The target is a bacterial thioesterase superfamily protein, or possibly one domain of it, and the starting design is an antibody Fv bound mainly across a helical stretch and its neighbouring strand and loops. All structures and outcomes here are computed predictions, not measurements.

Target: MNAKTFKLNITVPPEAIDNLGHVNNVIYLQWVQDVAEAHWQHNSTDEMLQIYAWVALEHTIKYHAPAFEGEQITIETWIEKFEGVRSFRRTKIYRPADQKVLATAITNWCLLNMETRKPLRVPEGFAAYYEEVNQ

Starting design: VH: QVQLQQSDAELVKPGASVKISCKASGYTLIVYFMHWAKQKPEQGLEWIGYIDPLYDKAKYNEKFKGKATLTADKSSSTAYMQLNSLTSEDSAVYFCKRPGLDHWGQGTTLTVSS VL: DIQMTQSPASLSVSVGETVTITCRASENIKSILAWYQQKQGKSPQLLVYAASNLADGVPSRFSGSGSGTQYSLKINSLQSEDFGSYYCQHLINLPYTFGGGTRLEIK

Structure prediction before any mutation:
């Protein structure tokens, strides 16, 4: 089965705007972090949230178009794969009003055990929480 | 920086209802659940429940079902707790808390007196 | 529900002393336990998560230990700013119950 996407819809706040009058590039990265955290929170059991944590090892982000204060944007993310101690996440940030892609990202995450603070292999059951769809 | 700003202290009569607010800033409200706790001087801390602000779904400690109602308003970045049928036993300080390392509201003192 | 029994309920100590506070769970909580400090009139603040990990900015004189049903918070060489109340909380499943608290007072 293909991964099911997870989405956040937000309005661009005034705090996101830089001196050039559009969204600061650092804010796109913050949104990549936000959607990943929201995805984790909403797709995990209470026990998973307390036992495990994810640490970002690498972000690759491409900026395609500017966004402006007050615009409605959608931040869409999915897990491309789990591999060893890692997950590889894709994120697309777009403006639904004109279907304009604003930014795209690939993030490499490492799974940690909260008690030991050491990396651990992604459990086999995790895929069911991220890659399954209601079909 | 993450900040949780709660509404002011309340003085209310028995039998009334009250709605305590928790305004989130420095992060996007729908990213994290919001937890609530009660503290009486002689009883310490009690966990009330949490609200999932993305889907507006709450889970409660059984002790507080029927007493507390947790909601969230995405447009104002604010979580709410309504307390119903107030008695003197509901007089306490109430806190909101975001999960993560340490983000608590400042507390809202509720006094129920006749 | 998992009950959290915290002891002692209060303790009078002098600056420089070593303090140990204990928390016992009625069931195995798999080290999914936090410790909080609360100063008079303030919100609780996280000291320890996952039983033994210090939160950022917490002085190294604090340490958490334990497993299964038995957990401890230790304060070596107590400082004047350490007076206040301390709470444990398990986070393994709902409801996330707290211990009864420990008041740490100046002798």
């Amino acid at each position: 089965m293909n991964a099911k996407t997870f989405k956040l819809n937000i309005t661009v706040p005034p705090e996101a705007i830089d001196n050039l009058g559009h969204v600061n590039n650092v804010i796109y990265l913050q949104w990549v972090q936000d959607v990943a955290e929201a995805h984790w929170q909403h797709n995990s059991t209470d026990e998973m949230l307390q036992i495990y944590a994810w640490v970002a090892l690498e972000h690759t982000i491409k900026y395609h178009a500017p966004a402006f204060e007050g615009e409605q944007i959608t931040i869409e993310t999915w897990i491309e794969k789990f591999e060893g101690v890692r997950s590889f996440r894709r994120t697309k940030i777009y403006r639904p009003a004109d279907q304009k892609v604003l930014a795209t990202a690939i993030t490499n995450w490492c799974l940690l055990n909260m008690e030991t603070r050491k990396p651990l292999r992604v459990p086999e059951g995790f895929a069911a929480y991220y890659e399954e769809v209601n079909q | 920086q993450v900040q949780l700003q709660q509404s002011d202290a309340e003085l209310v009569k028995p039998g009334a209802s009250v709605k305590i607010s928790c305004k989130a800033s420095g992060y996007t409200l729908i990213v994290y659940f919001m937890h609530w706790a009660k503290q009486k001087p002689e009883q310490g801390l009690e966990w009330i429940g949490y609200i999932d602000p993305l889907y507006d779904k709450a889970k409660y400690n059984e002790k507080f079902k029927g007493k507390a109602t947790l909601t969230a308003d995405k447009s104002s970045s604010t979580a709410y707790m309504q307390l119903n049928s107030l008695t003197s036993e509901d007089s306490a300080v109430y806190f909101c808390k975001r999960p993560g390392l340490d983000h608590w509201g400042q507390g809202t003192t509720l006094t129920v007196s006749s | 529900d998992i009950q959290m029994t915290q002891s002692p309920a209060s303790l009078s100590v002098s600056v420089g002393e070593t303090v140990t506070i204990t928390c016992r769970a009625s069931e195995n909580i798999k080290s999914i336990l936090a410790w909080y400090q609360q100063k008079q009139g303030k919100s609780p603040q996280l000291l320890v998560y996952a039983a033994s990990n210090l939160a950022d900015g917490v002085p190294s004189r604090f340490s958490g230990s334990g497993s299964g049903t038995q957990y401890s918070l230790k304060i070596n060489s107590l400082q004047s700013e350490d007076f206040g109340s301390y709470y444990c909380q398990h986070l393994i499943n709902l409801p996330y119950t707290f211990g009864g608290g420990t008041r740490l007072e100046i002798k």

Numbering is sequential along each chain, and binder residues are marked heavy or light. Heavy CDR-H1 and CDR-H2 cover the target's Phe6, Leu8, Asp34, Glu37, Ala38 and His42. The light chain meets target Asp46, Glu47, Gln50 and Ile51, along with a loop carrying Met114, Glu115 and Arg117. Each candidate is compared with the baseline, the best design so far, which is initially the starting design.

What does light Leu91Gln do in CDR-L3?

Prediction: The modelled interaction gets much weaker. Leucine rests against target Gln50, whereas the glutamine candidate has no reliable pose. A nonpolar surface may suit this spot better than an amide that needs hydrogen-bond partners.

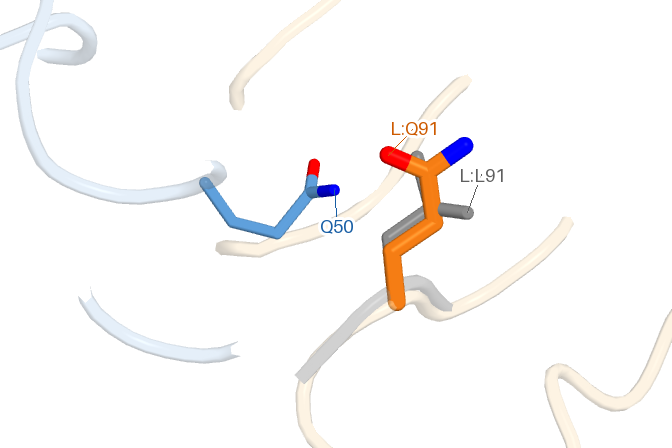
Light Leu91Gln laid onto the baseline pose by target Gln50, with the old side chain gray, the new one orange and the target's residues blue. The close-ups each come from a single predicted structure, whose polar contacts are dashed; the text follows the consensus of the predictions, so the two can differ.

How does light Ala50Lys, in CDR-L2, fare?

Prediction: A large predicted loss. Alanine sits against target Met114 and Glu115; with lysine, the binder cannot be placed confidently. Although lysine could in principle pair with the glutamate, it is probably too long for this space.

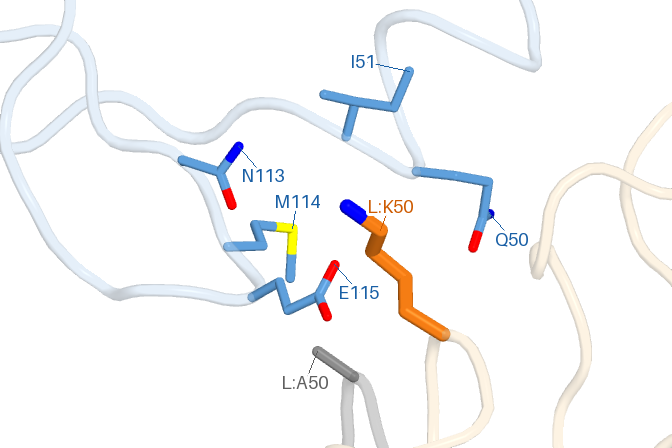
Light Ala50Lys with target Gln50, Ile51, Asn113, Met114 and Glu115.

What follows from heavy Ile30Glu in CDR-H1?

Prediction: This change is expected to reduce affinity sharply. Isoleucine makes a hydrophobic contact with target Leu8, and the glutamate candidate has no dependable pose. A charge is likely a poor partner for that leucine.

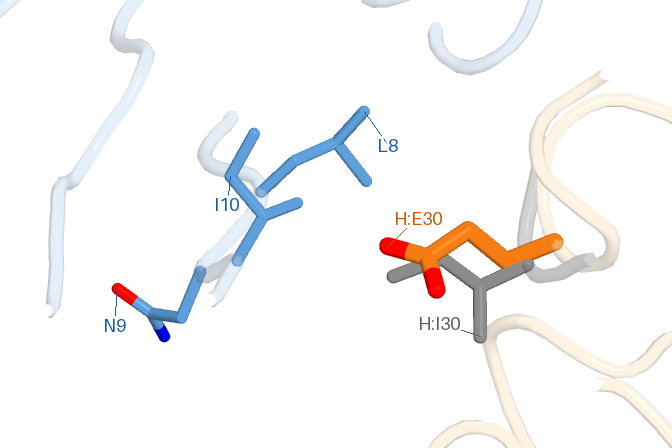
Heavy Ile30Glu laid onto the baseline pose by target Leu8, Asn9 and Ile10.

What happens with heavy Leu54Pro in CDR-H2?

Prediction: The modelled interaction gets far weaker. Leucine nestles against target Phe6, Leu8 and His42, while proline leaves the pose uncertain. Its ring has less reach and may also distort the loop.

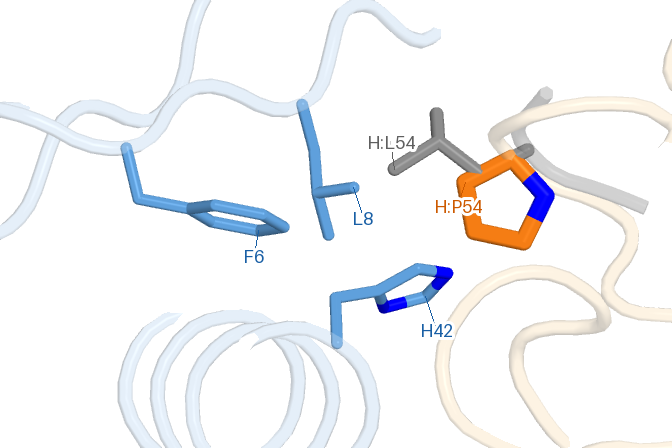
Heavy Leu54Pro laid onto the baseline pose by target Phe6, Leu8 and His42.

What is the effect of heavy Pro99Ile in CDR-H3?

Prediction: A large predicted loss. Proline has no consistent contact with the target, and no trustworthy pose emerges with isoleucine, so the contacts do not explain this result.

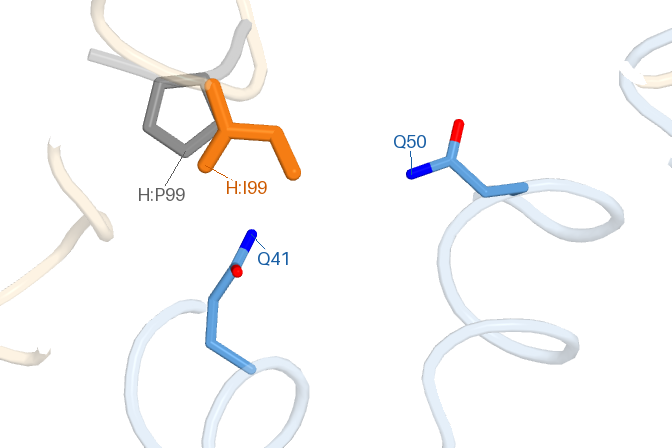
Heavy Pro99Ile with target Gln41 and Gln50.

How does heavy Tyr32Arg, in CDR-H1, compare?

Prediction: It is expected to reduce affinity greatly. Tyrosine lies against target Glu37, and the arginine candidate finds no clear pose. The ring's flat surface may be worth more here than a possible charge pair.

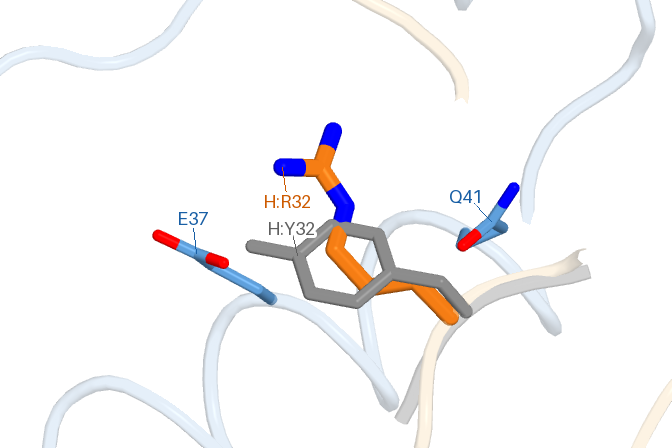
Heavy Tyr32Arg with target Glu37 and Gln41.

Back in CDR-H2, what does heavy Leu54Ile do?

Prediction: The modelled interaction gets much weaker. Leucine's fit against target Phe6, Leu8 and His42 gives way to an uncertain pose. Isoleucine is just as large and hydrophobic but branches nearer the backbone, which suggests that shape matters.

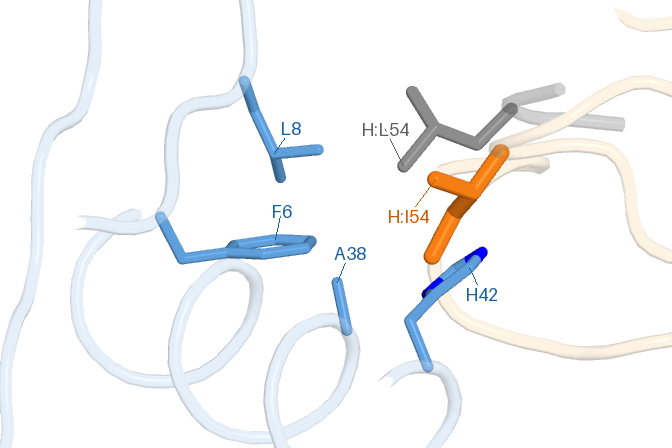
Heavy Leu54Ile laid onto the baseline pose by target Phe6, Leu8, Ala38 and His42.

What about heavy Leu54Asp?

Prediction: A large predicted loss, with no reliable pose. Aspartate branches where leucine does, but it would bring a charge to the largely nonpolar patch of target Phe6, Leu8 and His42, probably at a high cost in shed water.

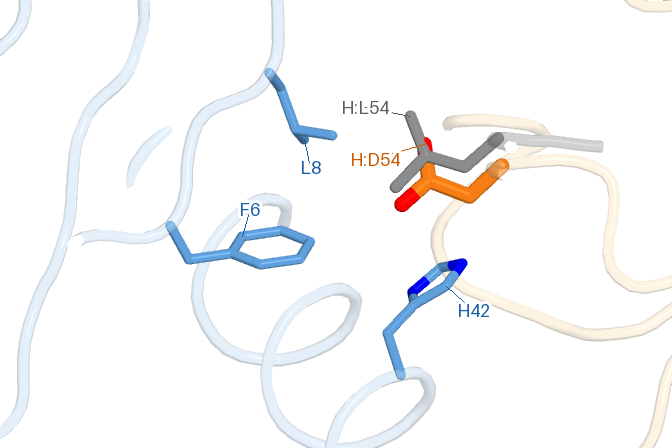
Heavy Leu54Asp laid onto the baseline pose by target Phe6, Leu8 and His42.

And heavy Leu54Ala?

Prediction: This change is expected to reduce affinity steeply, and the pose is again doubtful. A methyl group probably cannot fill leucine's place against target Phe6, Leu8 and His42. Together, these substitutions suggest that the patch needs leucine's size, shape and nonpolar character.

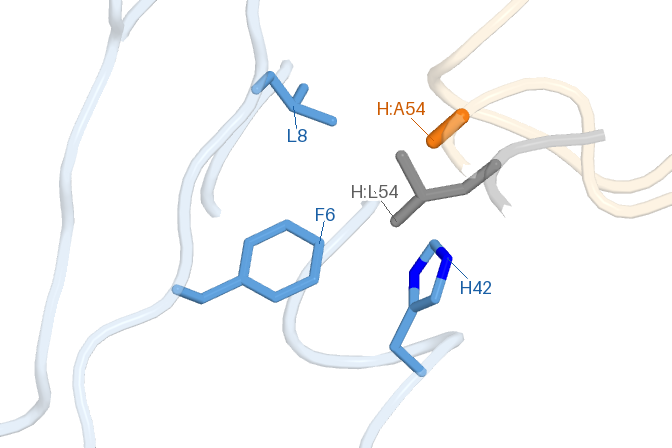
Heavy Leu54Ala with target Phe6, Leu8 and His42.

What comes of light Asn53Glu in CDR-L2?

Prediction: The modelled interaction gets far weaker. Asparagine hydrogen-bonds to the backbone of target Met114 and Glu115 and touches Arg117; glutamate yields no dependable pose. Repulsion from Glu115 may outweigh any attraction to Arg117.

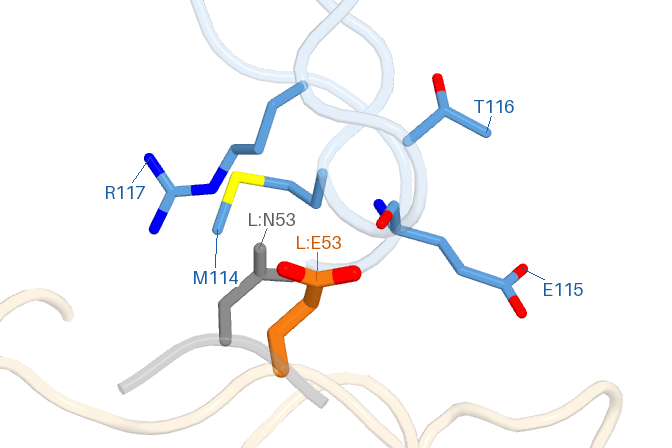
Light Asn53Glu with target Met114, Glu115, Thr116 and Arg117.

How does heavy Val31His, in CDR-H1, turn out?

Prediction: A large predicted loss. Valine tucks against target Asp34, Glu37 and Ala38 on the helix, but with histidine the placement is uncertain. The ring is plausibly too bulky for so close an approach.

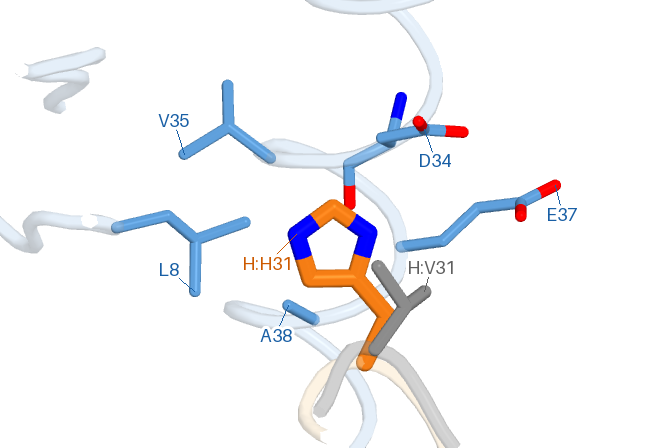
Heavy Val31His laid onto the baseline pose by target Leu8, Asp34, Val35, Glu37 and Ala38.

Next door, what does heavy Ile30Tyr do?

Prediction: It is expected to reduce affinity greatly. Isoleucine leans on target Leu8, and tyrosine gives no convincing pose. Taken with the glutamate result, this points to a preference for a compact aliphatic side chain.

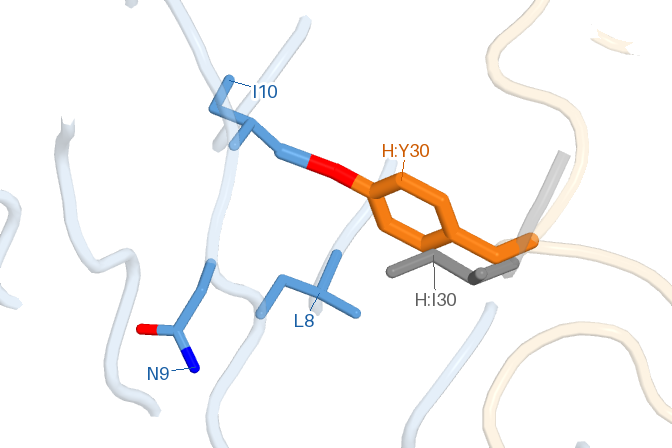
Heavy Ile30Tyr with target Leu8, Asn9 and Ile10.

What is the outcome of heavy Tyr55Ile in CDR-H2?

Prediction: The modelled interaction gets much weaker. Tyrosine rests on target His42, whereas isoleucine leaves the binder without a reliable placement. An aromatic ring likely matches the histidine better than a branched side chain does.

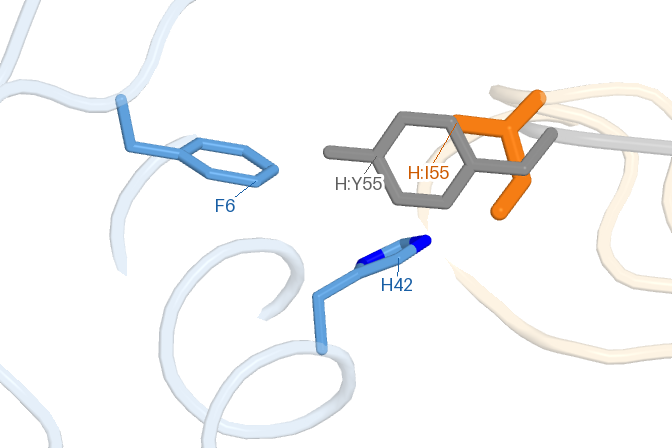
Heavy Tyr55Ile with target Phe6 and His42.

How does heavy Pro99Arg, in CDR-H3, fare?

Prediction: A large predicted gain, and this candidate becomes the baseline. Proline has no consistent target contact, while arginine just grazes target Gln41 and Leu49. Such light contact does not explain the size of the effect. Given the isoleucine result, arginine's reach and positive charge near an acidic surface may be what count.

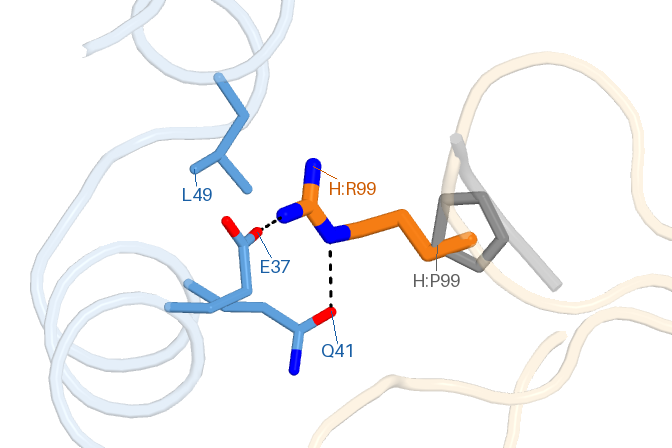
Heavy Pro99Arg with target Glu37, Gln41 and Leu49.

What happens with light Ile92Gly in CDR-L3?

Prediction: The modelled interaction gets stronger, so the change joins heavy Arg99 in the baseline. Isoleucine only brushes target Glu47, and glycine makes no lasting contact. No new contact accounts for this, though removing a hydrophobic group beside a charge, or freeing the loop, may help.

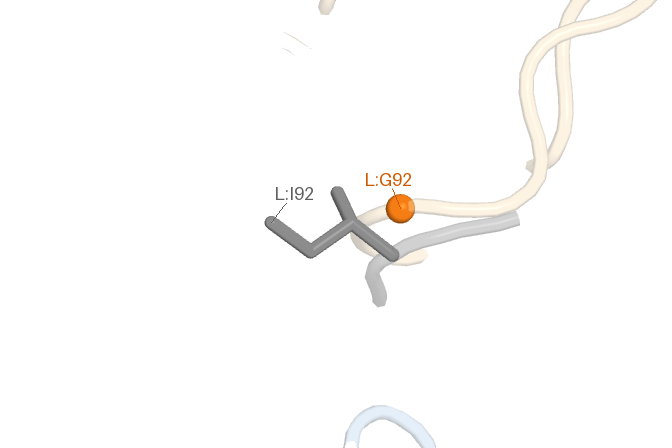
Light Ile92Gly, with no target residue near enough to be drawn.

What does light Asn53Thr do in CDR-L2?

Prediction: It is expected to enhance affinity and is carried into the baseline. Asparagine here hydrogen-bonds to target Arg117 and to the backbone of Met114 and Glu115, while threonine simply rests against Glu115. Those bonds thus appear dispensable. A short, neutral side chain may settle against this loop more easily, which would also fit the glutamate result.

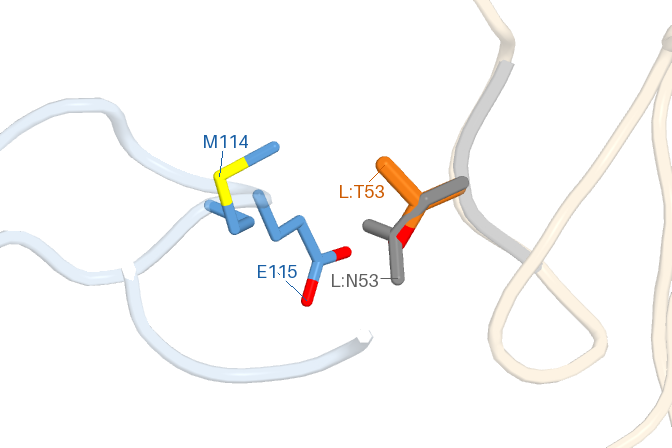
Light Asn53Thr by target Met114 and Glu115, with the earlier binder laid onto the new pose.

How does heavy Phe33Tyr, in CDR-H1, compare?

Prediction: The modelled interaction stays about the same, and the baseline keeps phenylalanine. Either ring lies against target His42, so the added hydroxyl seems to contribute little.

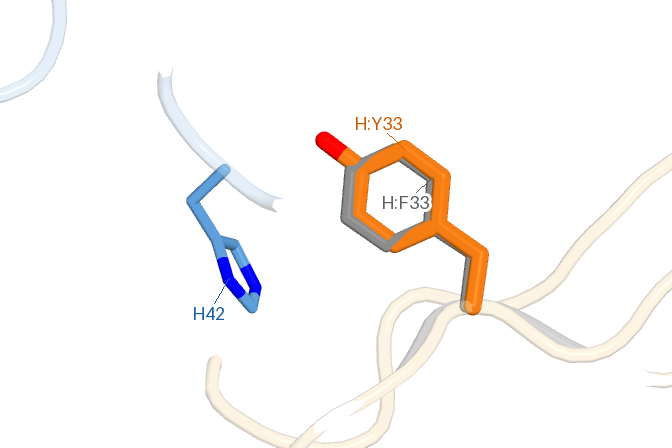
Heavy Phe33Tyr with target His42.

The best design overall combines heavy Pro99Arg, light Ile92Gly and light Asn53Thr. It shows a large predicted gain over the start, and its interface is modelled with confidence.

Final design: VH: QVQLQQSDAELVKPGASVKISCKASGYTLIVYFMHWAKQKPEQGLEWIGYIDPLYDKAKYNEKFKGKATLTADKSSSTAYMQLNSLTSEDSAVYFCKRRGLDHWGQGTTLTVSS VL: DIQMTQSPASLSVSVGETVTITCRASENIKSILAWYQQKQGKSPQLLVYAASTLADGVPSRFSGSGSGTQYSLKINSLQSEDFGSYYCQHLGNLPYTFGGGTRLEIK

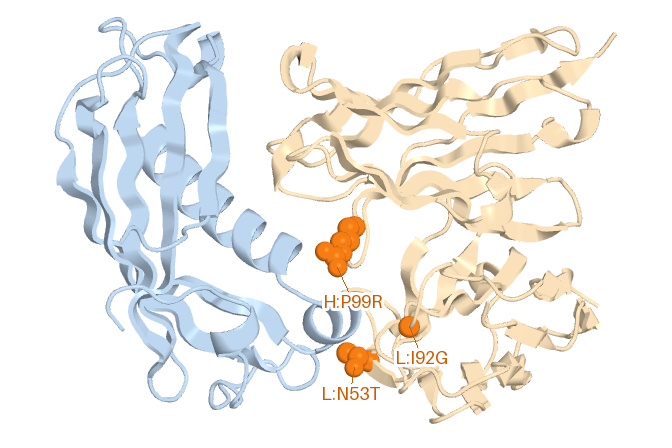
The whole final complex, with the target pale blue, the binder pale orange and the side chains that differ from the start as orange spheres.

In this complex, heavy Arg99 forms a salt bridge with target Asp46, hydrogen-bonds to the backbone of Gln41 and Ser44, and lies against Leu49. Light Tyr96 also hydrogen-bonds to target Asp46, light Asp56 pairs with target Arg117, and heavy Asp52 hydrogen-bonds to target His42.

For this target, the predictions favor closely fitted nonpolar side chains around its Phe6, Leu8 and nearby helix: heavy Leu54, Ile30 and Val31. They favor aromatic rings at heavy 32, against target Glu37, and at heavy 33 and 55, against target His42, with phenylalanine or tyrosine serving equally at heavy 33. The largest predicted gain comes from arginine at heavy 99, which ends up facing target Asp46. In the light chain, they favor Leu91, glycine at 92, and the small, neutral Ala50 and Thr53 by the target's Gln50 and Glu115. They disfavor charge beside target Leu8, extra bulk at heavy 30 and 31, even a slight reshaping of heavy Leu54, and isoleucine at heavy 99. Nor is an opposite charge nearby enough in itself, since heavy Arg32, light Lys50 and light Glu53 all bring large predicted losses.